# Reading a nanobody's interface with a truncated hemoglobin

One target histidine stands out at this site, hydrogen-bonding to the backbone of neighboring residues in the starting binder's CDR3 loop. The target is a group I truncated hemoglobin from an uncultured Roseobacter species, and the binder is a 121-residue nanobody. All structures and binding effects here are inferred by computation, not observed.

Target sequence: MSSTFQKYGGFGAVSRVVLSFYEKVLDSDIVGHHFDGVDMPPLMDHQTKFVSALMGGPHAMTDDRLAHVHHALEITVAEFEEIVGLLSEAMREHGMAEADIRQVARDFEARRGFILRPGVQ

Starting nanobody: QVQLQESGGGVVGPGGSLRLACAFSGRISSRFVFAWFRQTPGEERDFVAAIAGSSGSTSYGDFVEGRFTITRDNAKNTVNLQMNFLKPEDTADYYCAAFEAYPWLVLYEYWGQGTQVTVSS

In silico complex, binder last:
């Protein structure tokens, strides 16, 4: 059985999902401010690899030692949930089946402790 | 490209204080999280402290126990680590790092060469 990554067309398809995702992120009143002034081409390259890995593609996830770096950003539960929702919307708009969207969202959700400071509500 | 240079390491008695400095040069943005890590021979680098460039929010490793303070001096392009009440177990190479960090990703990371802190028994 092929991975979700292969099923939907590999890096090319993932990059289109990621572009749609970041259009939503940058427009979000909840999370958009975190990305003010970002250099989009390197971000798109990085995030295509990240989302590809969530879909069973070839790239490894980031190092857990960097959790403390993310915790210094003081990301809220509301911000984290907004991000998961926007990624799910982007995947849906690009024709992914709901079961596959839920699996990718679960894999992203598993990173909650890496992103959110312990005990944050 | 960001370049990092640590200074201020040395030998101190138990209960003593040291102030480490990290000078940054090159492309610096408000997205950077600056951090100190430490390493003893044969072990992985341990997180010591971080400060977010945009908000000034800080995070500390559990072993710090209120003894260290990370601060940033934007005018001097430095990040400092004030270390008080030093213990022999604080003996390590201390590394300065800079991370271009976003809520769920680190786009770039840069490391200094390290400075030795020795707390003599």
């Amino acid at each position: 059985m092929s991975s979700t990554f292969q099923k939907y067309g590999g890096f090319g398809a993932v990059s289109r999902v990621v572009l749609s995702f970041y259009e939503k992120v940058l427009d979000s009143d909840i999370v958009g401010h975190h990305f003010d002034g970002v250099d989009m081409p390197p971000l798109m390259d990085h995030q295509t690899k990240f989302v590809s890995a969530l879909m069973g593609g070839p790239h490894a996830m980031t190092d857990d030692r960097l959790a403390h770096v993310h915790h210094a950003l003081e990301i809220t539960v509301a911000e984290f949930e907004e991000i998961v929702g926007l990624l799910s919307e982007a995947m849906r708009e690009h024709g992914m089946a709901e079961a596959d969207i839920r699996q990718v969202a679960r894999d992203f959700e598993a990173r909650r402790g890496f992103i959110l400071r312990p005990g944050v509500q | 490209q960001v370049q990092l240079q640590e200074s201020g390491g040395g030998v101190v008695g138990p209960g003593g204080s040291l102030r480490l400095a990290c000078a940054f040069s090159g492309r610096i943005s408000s997205r950077f999280v600056f951090a100190w890590f430490r390493q003893t021979p044969g072990e992985e680098r341990d997180f010591v402290a971080a400060i977010a460039g945009s908000s000034g929010s800080t995070s500390y490793g559990d072993f710090v126990e209120g003894r260290f303070t990370i601060t940033r001096d934007n005018a001097k392009n430095t990040v400092n680590l004030q270390m008080n009440f030093l213990k022999p177990e604080d003996t390590a190479d201390y590394y300065c790092a800079a991370f271009e960090a976003y809520p769920w990703l680190v786009l770039y990371e840069y490391w200094g060469q390290g400075t030795q802190v020795t707390v003599s028994s």

Numbering is sequential along each chain, without an antibody numbering scheme. Residues belong to the binder unless marked as the target's. Each variant is built on, and compared with, the best design so far, called the incumbent.

## 1. S30N/S57G

What follows from an asparagine in CDR1 and a glycine in CDR2?

Result: The variant comes out ahead in the prediction and becomes the incumbent. Position 30 has no stable contact in either form. S57 hydrogen-bonds to target E74 and the backbone of target A72, whereas glycine only grazes them. The contacts do not explain the gain.

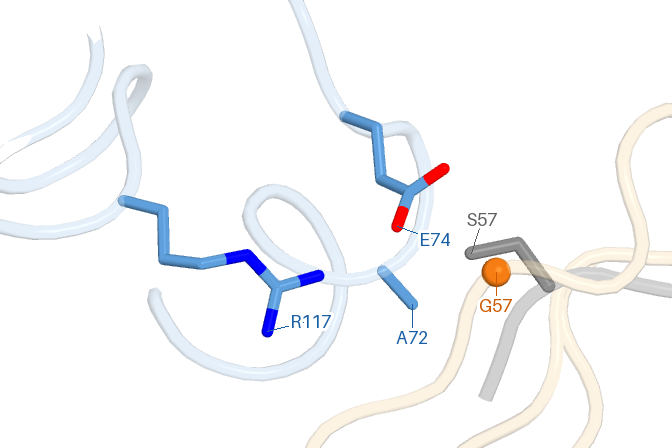
S57G beside target A72, E74 and R117, with the old side chain gray, the new one orange and target residues blue. These views use one predicted model apiece and draw its polar contacts as dashes; only those that persist from model to model count as bonds in the text.

## 2. Y102T/L107Y

What if CDR3 gives up one tyrosine and gains another?

Result: The pair is expected to enhance affinity and is carried forward. The smaller T102 leaves target H34 and V38 and meets target L43, keeping target F35 and the backbone bond to target H70. Y107 shifts from target P42 to L43 while staying against target H46. Both may fit better around that leucine, although W104 loses its hydrogen bond to target Y22.

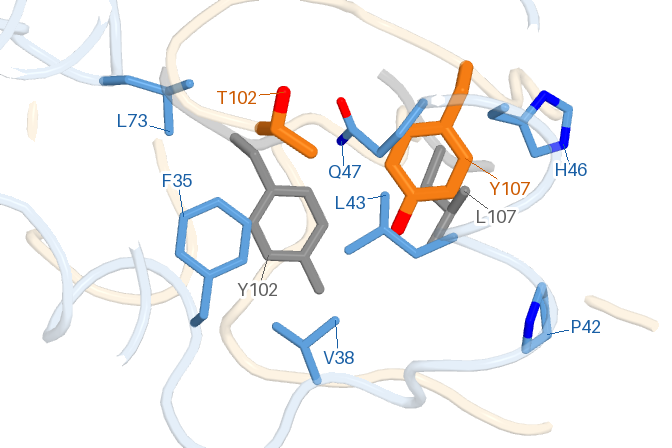
Y102T and L107Y with target F35, V38, P42, L43 and H46.

## 3. S59A/W104R

How do alanine in CDR2 and arginine in CDR3 fare?

Result: The variant is far less likely to bind, by the model, and is dropped. No reliable pose emerges. W104 fills a hydrophobic pocket including target F21, F50, I83, F108 and I115, where burying a charge is probably costly. Alanine also removes the S59 hydroxyl that bonds to target H68's backbone, so either substitution may contribute.

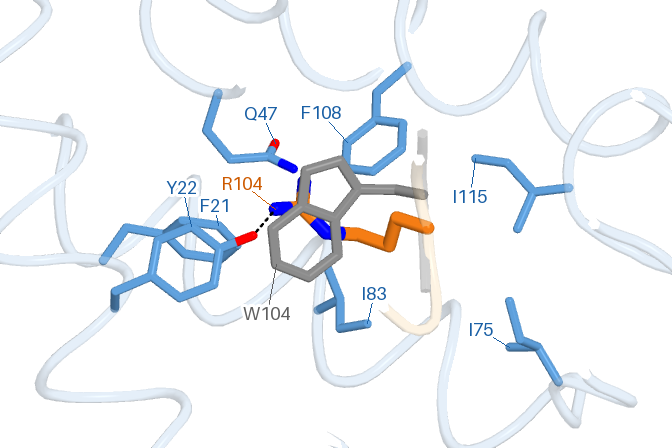
W104R among target F21, Y22, I83, F108 and I115.

## 4. G57Y/L105I

What about a ring in CDR2 and a differently branched side chain in CDR3?

Result: This pair falls behind in the prediction and is set aside. Y57 reaches target A72 and R117, and I105 adds target L43, H46 and Q47 to leucine's contact with target F50. Yet framework F37 and F47 leave target V69, and A52 leaves target L73, suggesting a less favorable seating overall.

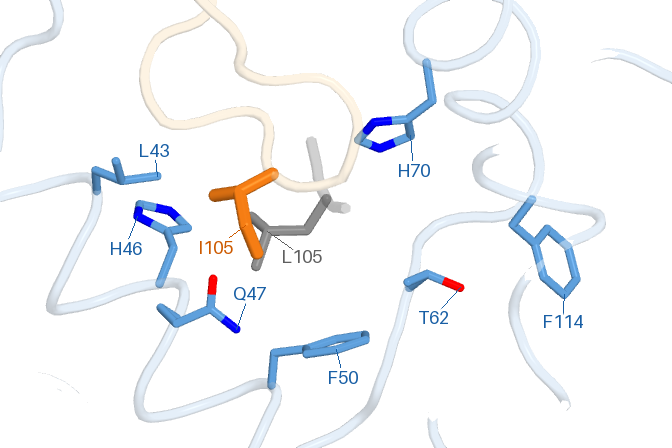
L105I near target L43, H46, Q47 and F50.

## 5. R31N/L105D

What happens when CDR1 loses a positive charge and CDR3 gains a negative one?

Result: The changes are expected to help, and this variant becomes the incumbent. D105 still lies against target F50 but adds a hydrogen bond to target T62 and a salt bridge to target R111, both impossible for leucine's side chain. N31 keeps target V38 while losing target H34. The new polar pairing is a plausible cause, though it is not isolated.

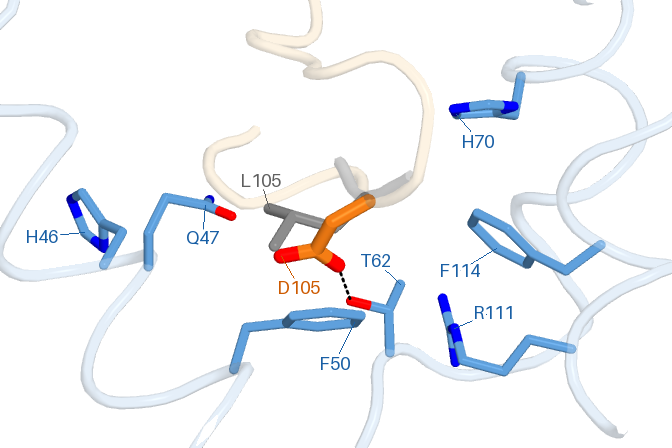
L105D with target F50, T62 and R111.

## 6. I51G/P103M

How do glycine in CDR2 and methionine in CDR3 compare?

Result: They are expected to reduce affinity and are not kept. Position 51 only brushes target A72 either way. M103 adds target V31 and E79 to proline's neighbors, but T102 leaves target F35 and W104 loses its backbone bond to target R111. Proline's rigidity may hold the loop in shape, and glycine could also loosen CDR2.

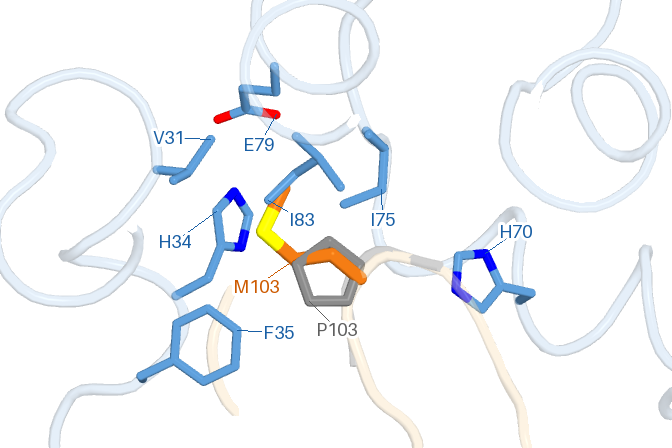
P103M beside target V31, H34, F35, I75 and E79.

## 7. S59F/P103L

What do larger hydrophobic residues do in CDR2 and CDR3?

Result: The model rates this variant less likely to bind, so the incumbent stays. F59 spreads across target H68, H71, A72, R117 and P118 but cannot make serine's hydrogen bond. L103 adds target V31, while W104's backbone again loses target R111. The added surface may not repay those losses.

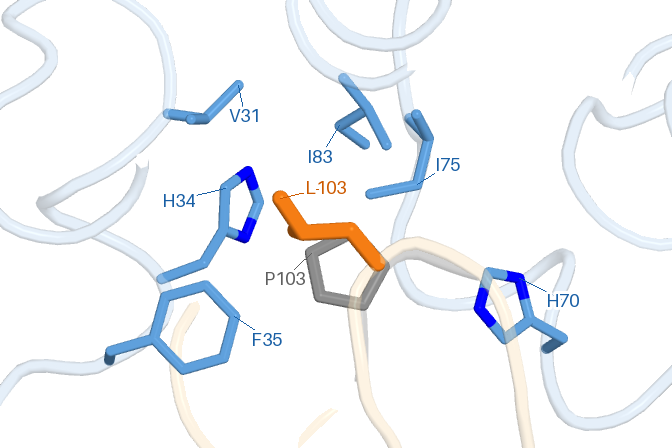
P103L with target V31, H34, F35, I75 and I83.

## 8. S29D/Y107F

What comes of adding an acid to CDR1 and removing a hydroxyl from CDR3?

Result: The prediction is about level, and neither is adopted. F107 rests on target L43 and H46 just as tyrosine does, suggesting that the ring matters more than its hydroxyl. D29 gains target V38 and a bond to target D39's backbone, without evident net benefit.

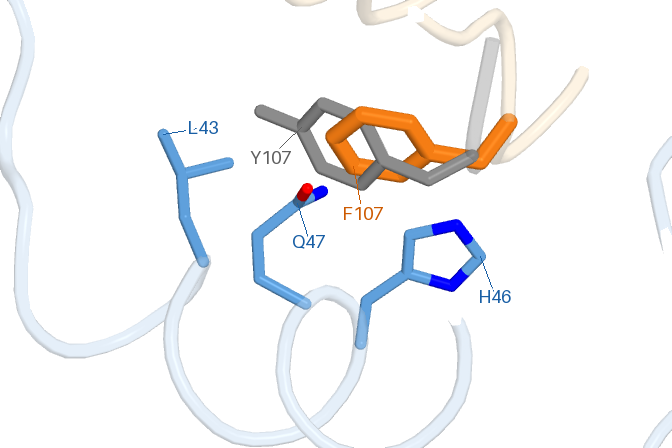
Y107F against target L43, H46 and Q47.

## 9. S55Q/P103L

How does the CDR3 leucine fare alongside glutamine in CDR2?

Result: The pair is expected to hurt and is discarded. Q55 only skims target H33 and H34, as serine skims target A72. L103 gains target V31 but loses target I75, and both T102 and W104 leave target F35. Every proline replacement so far accompanies a predicted decline, though always with another substitution.

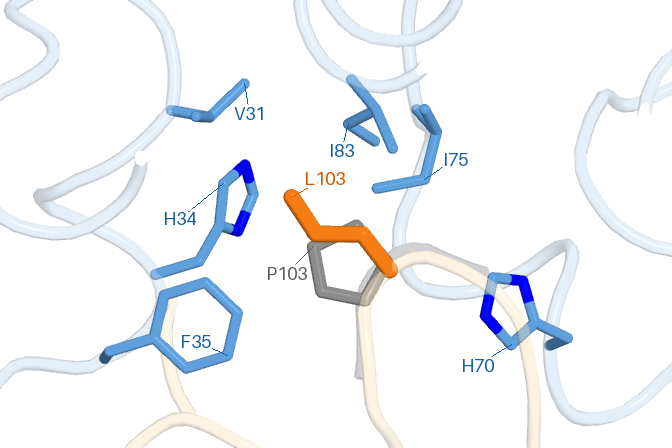
P103L near target V31, F35, I75 and I83.

## 10. T102F/Y107L

What if CDR3 has a ring at 102 and leucine at 107 again?

Result: The variant comes out behind in the prediction and goes no further. F102 adds target V38, but L107 loses target L43, and W104's backbone bond to target R111 disappears. This fits a preference for a small residue at 102 and a ring at 107, without separating the two.

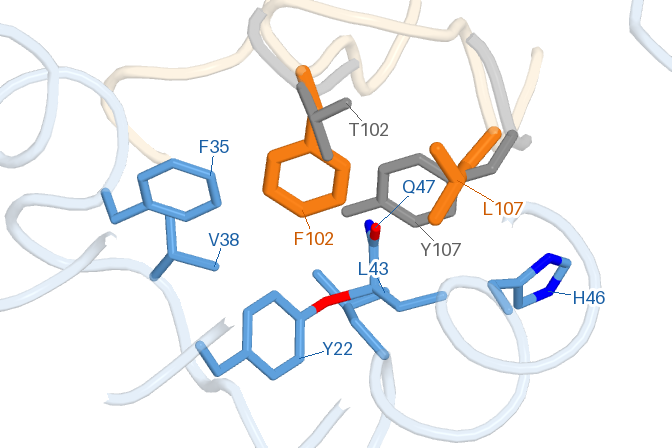
T102F and Y107L with target F35, V38, L43 and H46.

## 11. R27S/V106I

How much do a shorter CDR1 side chain and a slightly longer CDR3 one matter?

Result: Together they are expected to reduce affinity sharply, and both are dropped. S27 forfeits arginine's salt bridge to target D39. V106 nestles against target L66, H70 and F114, its backbone bonded to target T62, whereas I106 sits by target R65 and V69 instead. The framework also leaves target V69, so the extra carbon may displace more than its own residue.

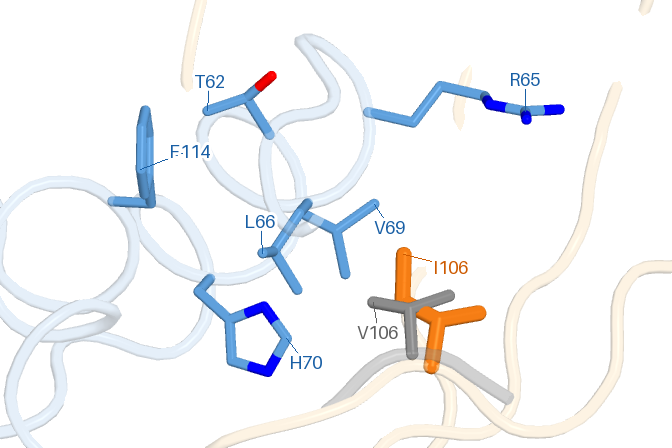
V106I among target T62, R65, L66, V69, H70 and F114.

## 12. T58Q/F99I

What about glutamine in CDR2 and an aliphatic residue for CDR3's phenylalanine?

Result: Predicted binding is essentially unchanged, and the incumbent remains. Position 58 bonds to target R117 through its backbone, which glutamine preserves. I99 covers target L66 and V69 as phenylalanine does, so hydrophobic bulk appears sufficient.

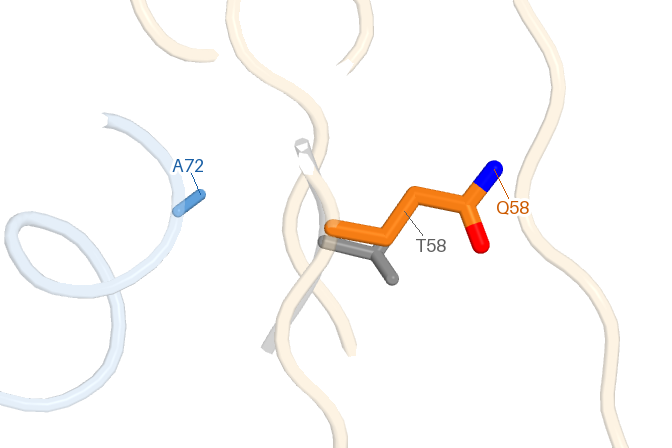
T58Q beside target A72.

## 13. F99G/T102D

What follows from glycine and aspartate together in CDR3?

Result: This variant falls far behind in the prediction and is not retained. G99 has no side chain to cover target L66 and V69. D102 gains a hydrogen bond to target Q47 but loses target F35 and the backbone bond to target H70. Lost packing and a charge beside target L43 could both be costly.

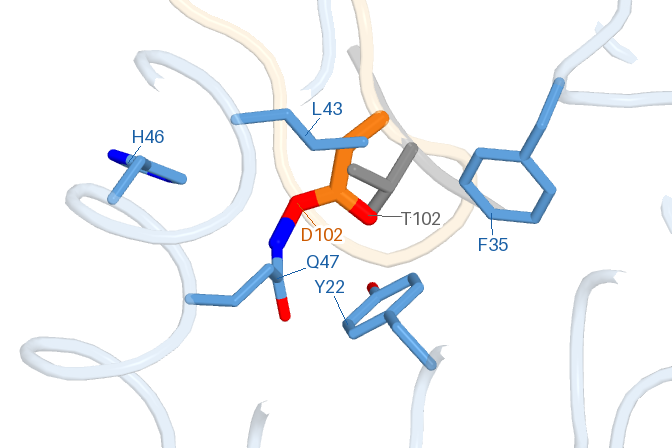
T102D with target F35, L43 and Q47.

## 14. N31I/A50V

How do branched hydrophobic residues fare in CDR1 and CDR2?

Result: They are expected to hurt badly and are left out. I31 loses asparagine's contact with target V38. V50 presses on target A72, which alanine only grazes, while F47 leaves target V69, A52 leaves target L73 and T58's backbone leaves target R117. Valine may wedge the surfaces apart.

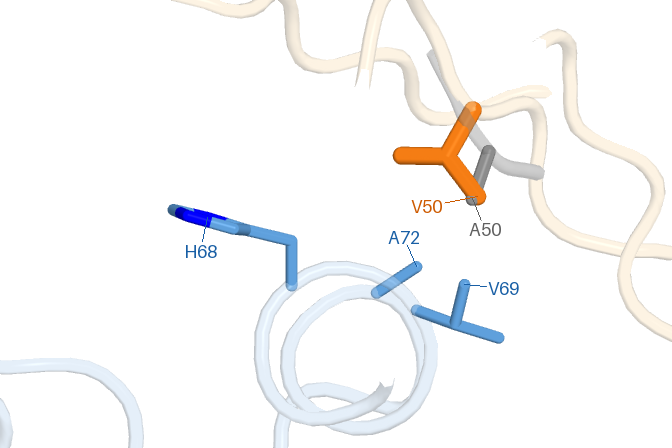
A50V facing target H68, V69 and A72.

## 15. S29N/S55G

What changes when a serine is replaced in each of CDR1 and CDR2?

Result: The model finds binding about equally likely, so the incumbent holds. N29 stays in glancing contact with target G37 and now also brushes target D39. G55 gives up only a faint touch on target A72. Both positions look peripheral.

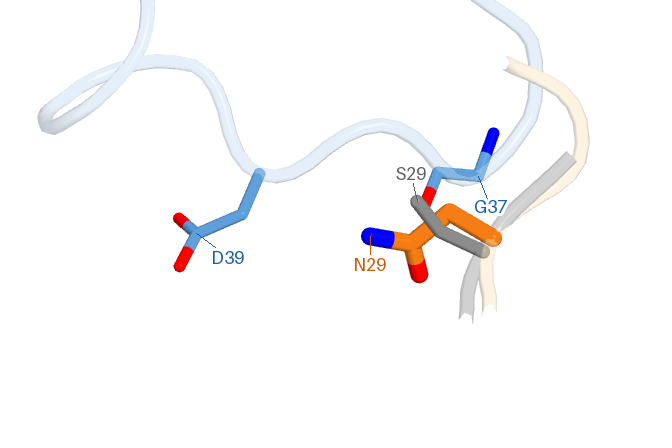
S29N near target G37 and D39.

## 16. N30D/A52G

What does an acid in CDR1 do alongside one less methyl group in CDR2?

Result: The expected effect is roughly neutral, and neither is carried forward. D30 loses the bond that N30 makes to target D36's backbone in the incumbent. G52 loses alanine's packing on target A72 and L73. These contacts appear to contribute little.

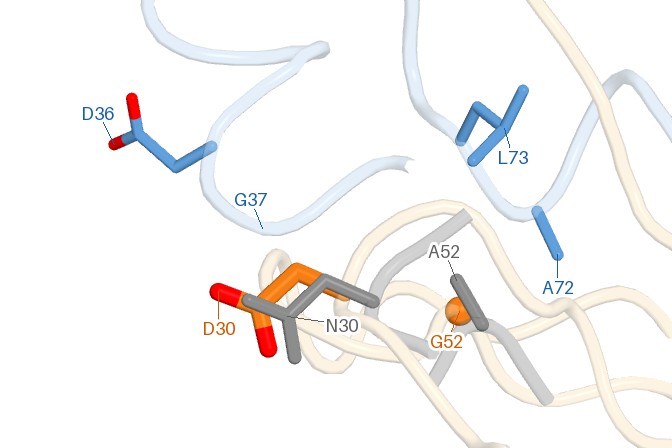
A52G and N30D with target D36, G37, A72 and L73.

## 17. G57S/T102F

What if serine returns to CDR2 while CDR3 takes phenylalanine?

Result: The variant is less likely to bind, by the model, and is not kept. S57 regains its bond to target A72's backbone and packs on target E74. F102 adds target Q47, but W104's backbone loses target R111, as in variant 10. The ring may crowd the loop, though serine could share responsibility.

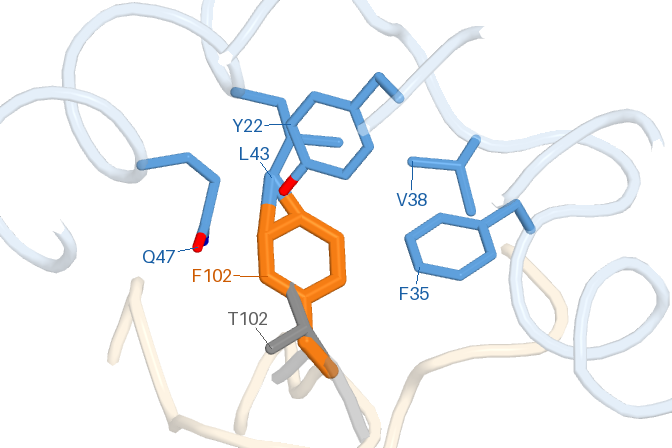
T102F beside target F35, L43 and Q47.

## What this target wants from a binder

The best design is variant 5, carrying S30N/R31N/S57G/Y102T/L105D/L107Y. It comes out far ahead of the start in the prediction, with a confidently modelled interface.

Final nanobody: QVQLQESGGGVVGPGGSLRLACAFSGRISNNFVFAWFRQTPGEERDFVAAIAGSSGGTSYGDFVEGRFTITRDNAKNTVNLQMNFLKPEDTADYYCAAFEATPWDVYYEYWGQGTQVTVSS

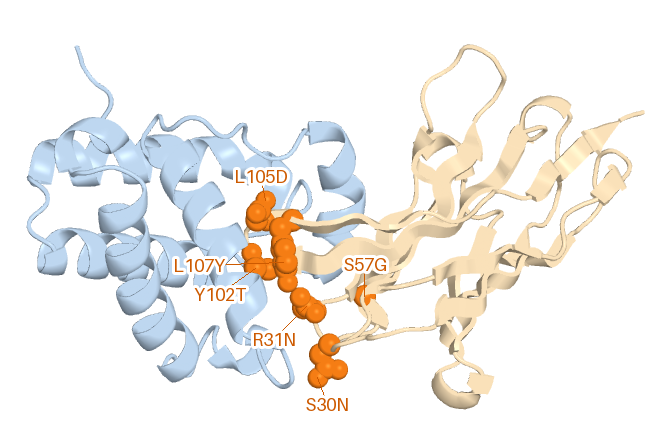
The final complex, with the target pale blue, the binder pale orange and side chains that differ from the start as orange spheres.

Substitutions always come in pairs here, so preferences at single positions are inferences. The predictions favor an interface carried by CDR3: tryptophan at 104 in the hydrophobic pocket, preceded by a compact, uncharged threonine and a rigid proline whose backbones bond to target H70. They favor aspartate at 105 for target T62 and R111, valine at 106, an aromatic ring at 107 against target L43 and H46, and hydrophobic bulk at 99 over target L66 and V69.

Outside CDR3, they favor keeping R27 opposite target D39, N31 against target V38, S59 bonded to target H68, and small residues at 50 and 57. They disfavor a positive charge in the tryptophan pocket, replacing P103, a ring or acid at 102, and added bulk that accompanies the framework's retreat from target V69.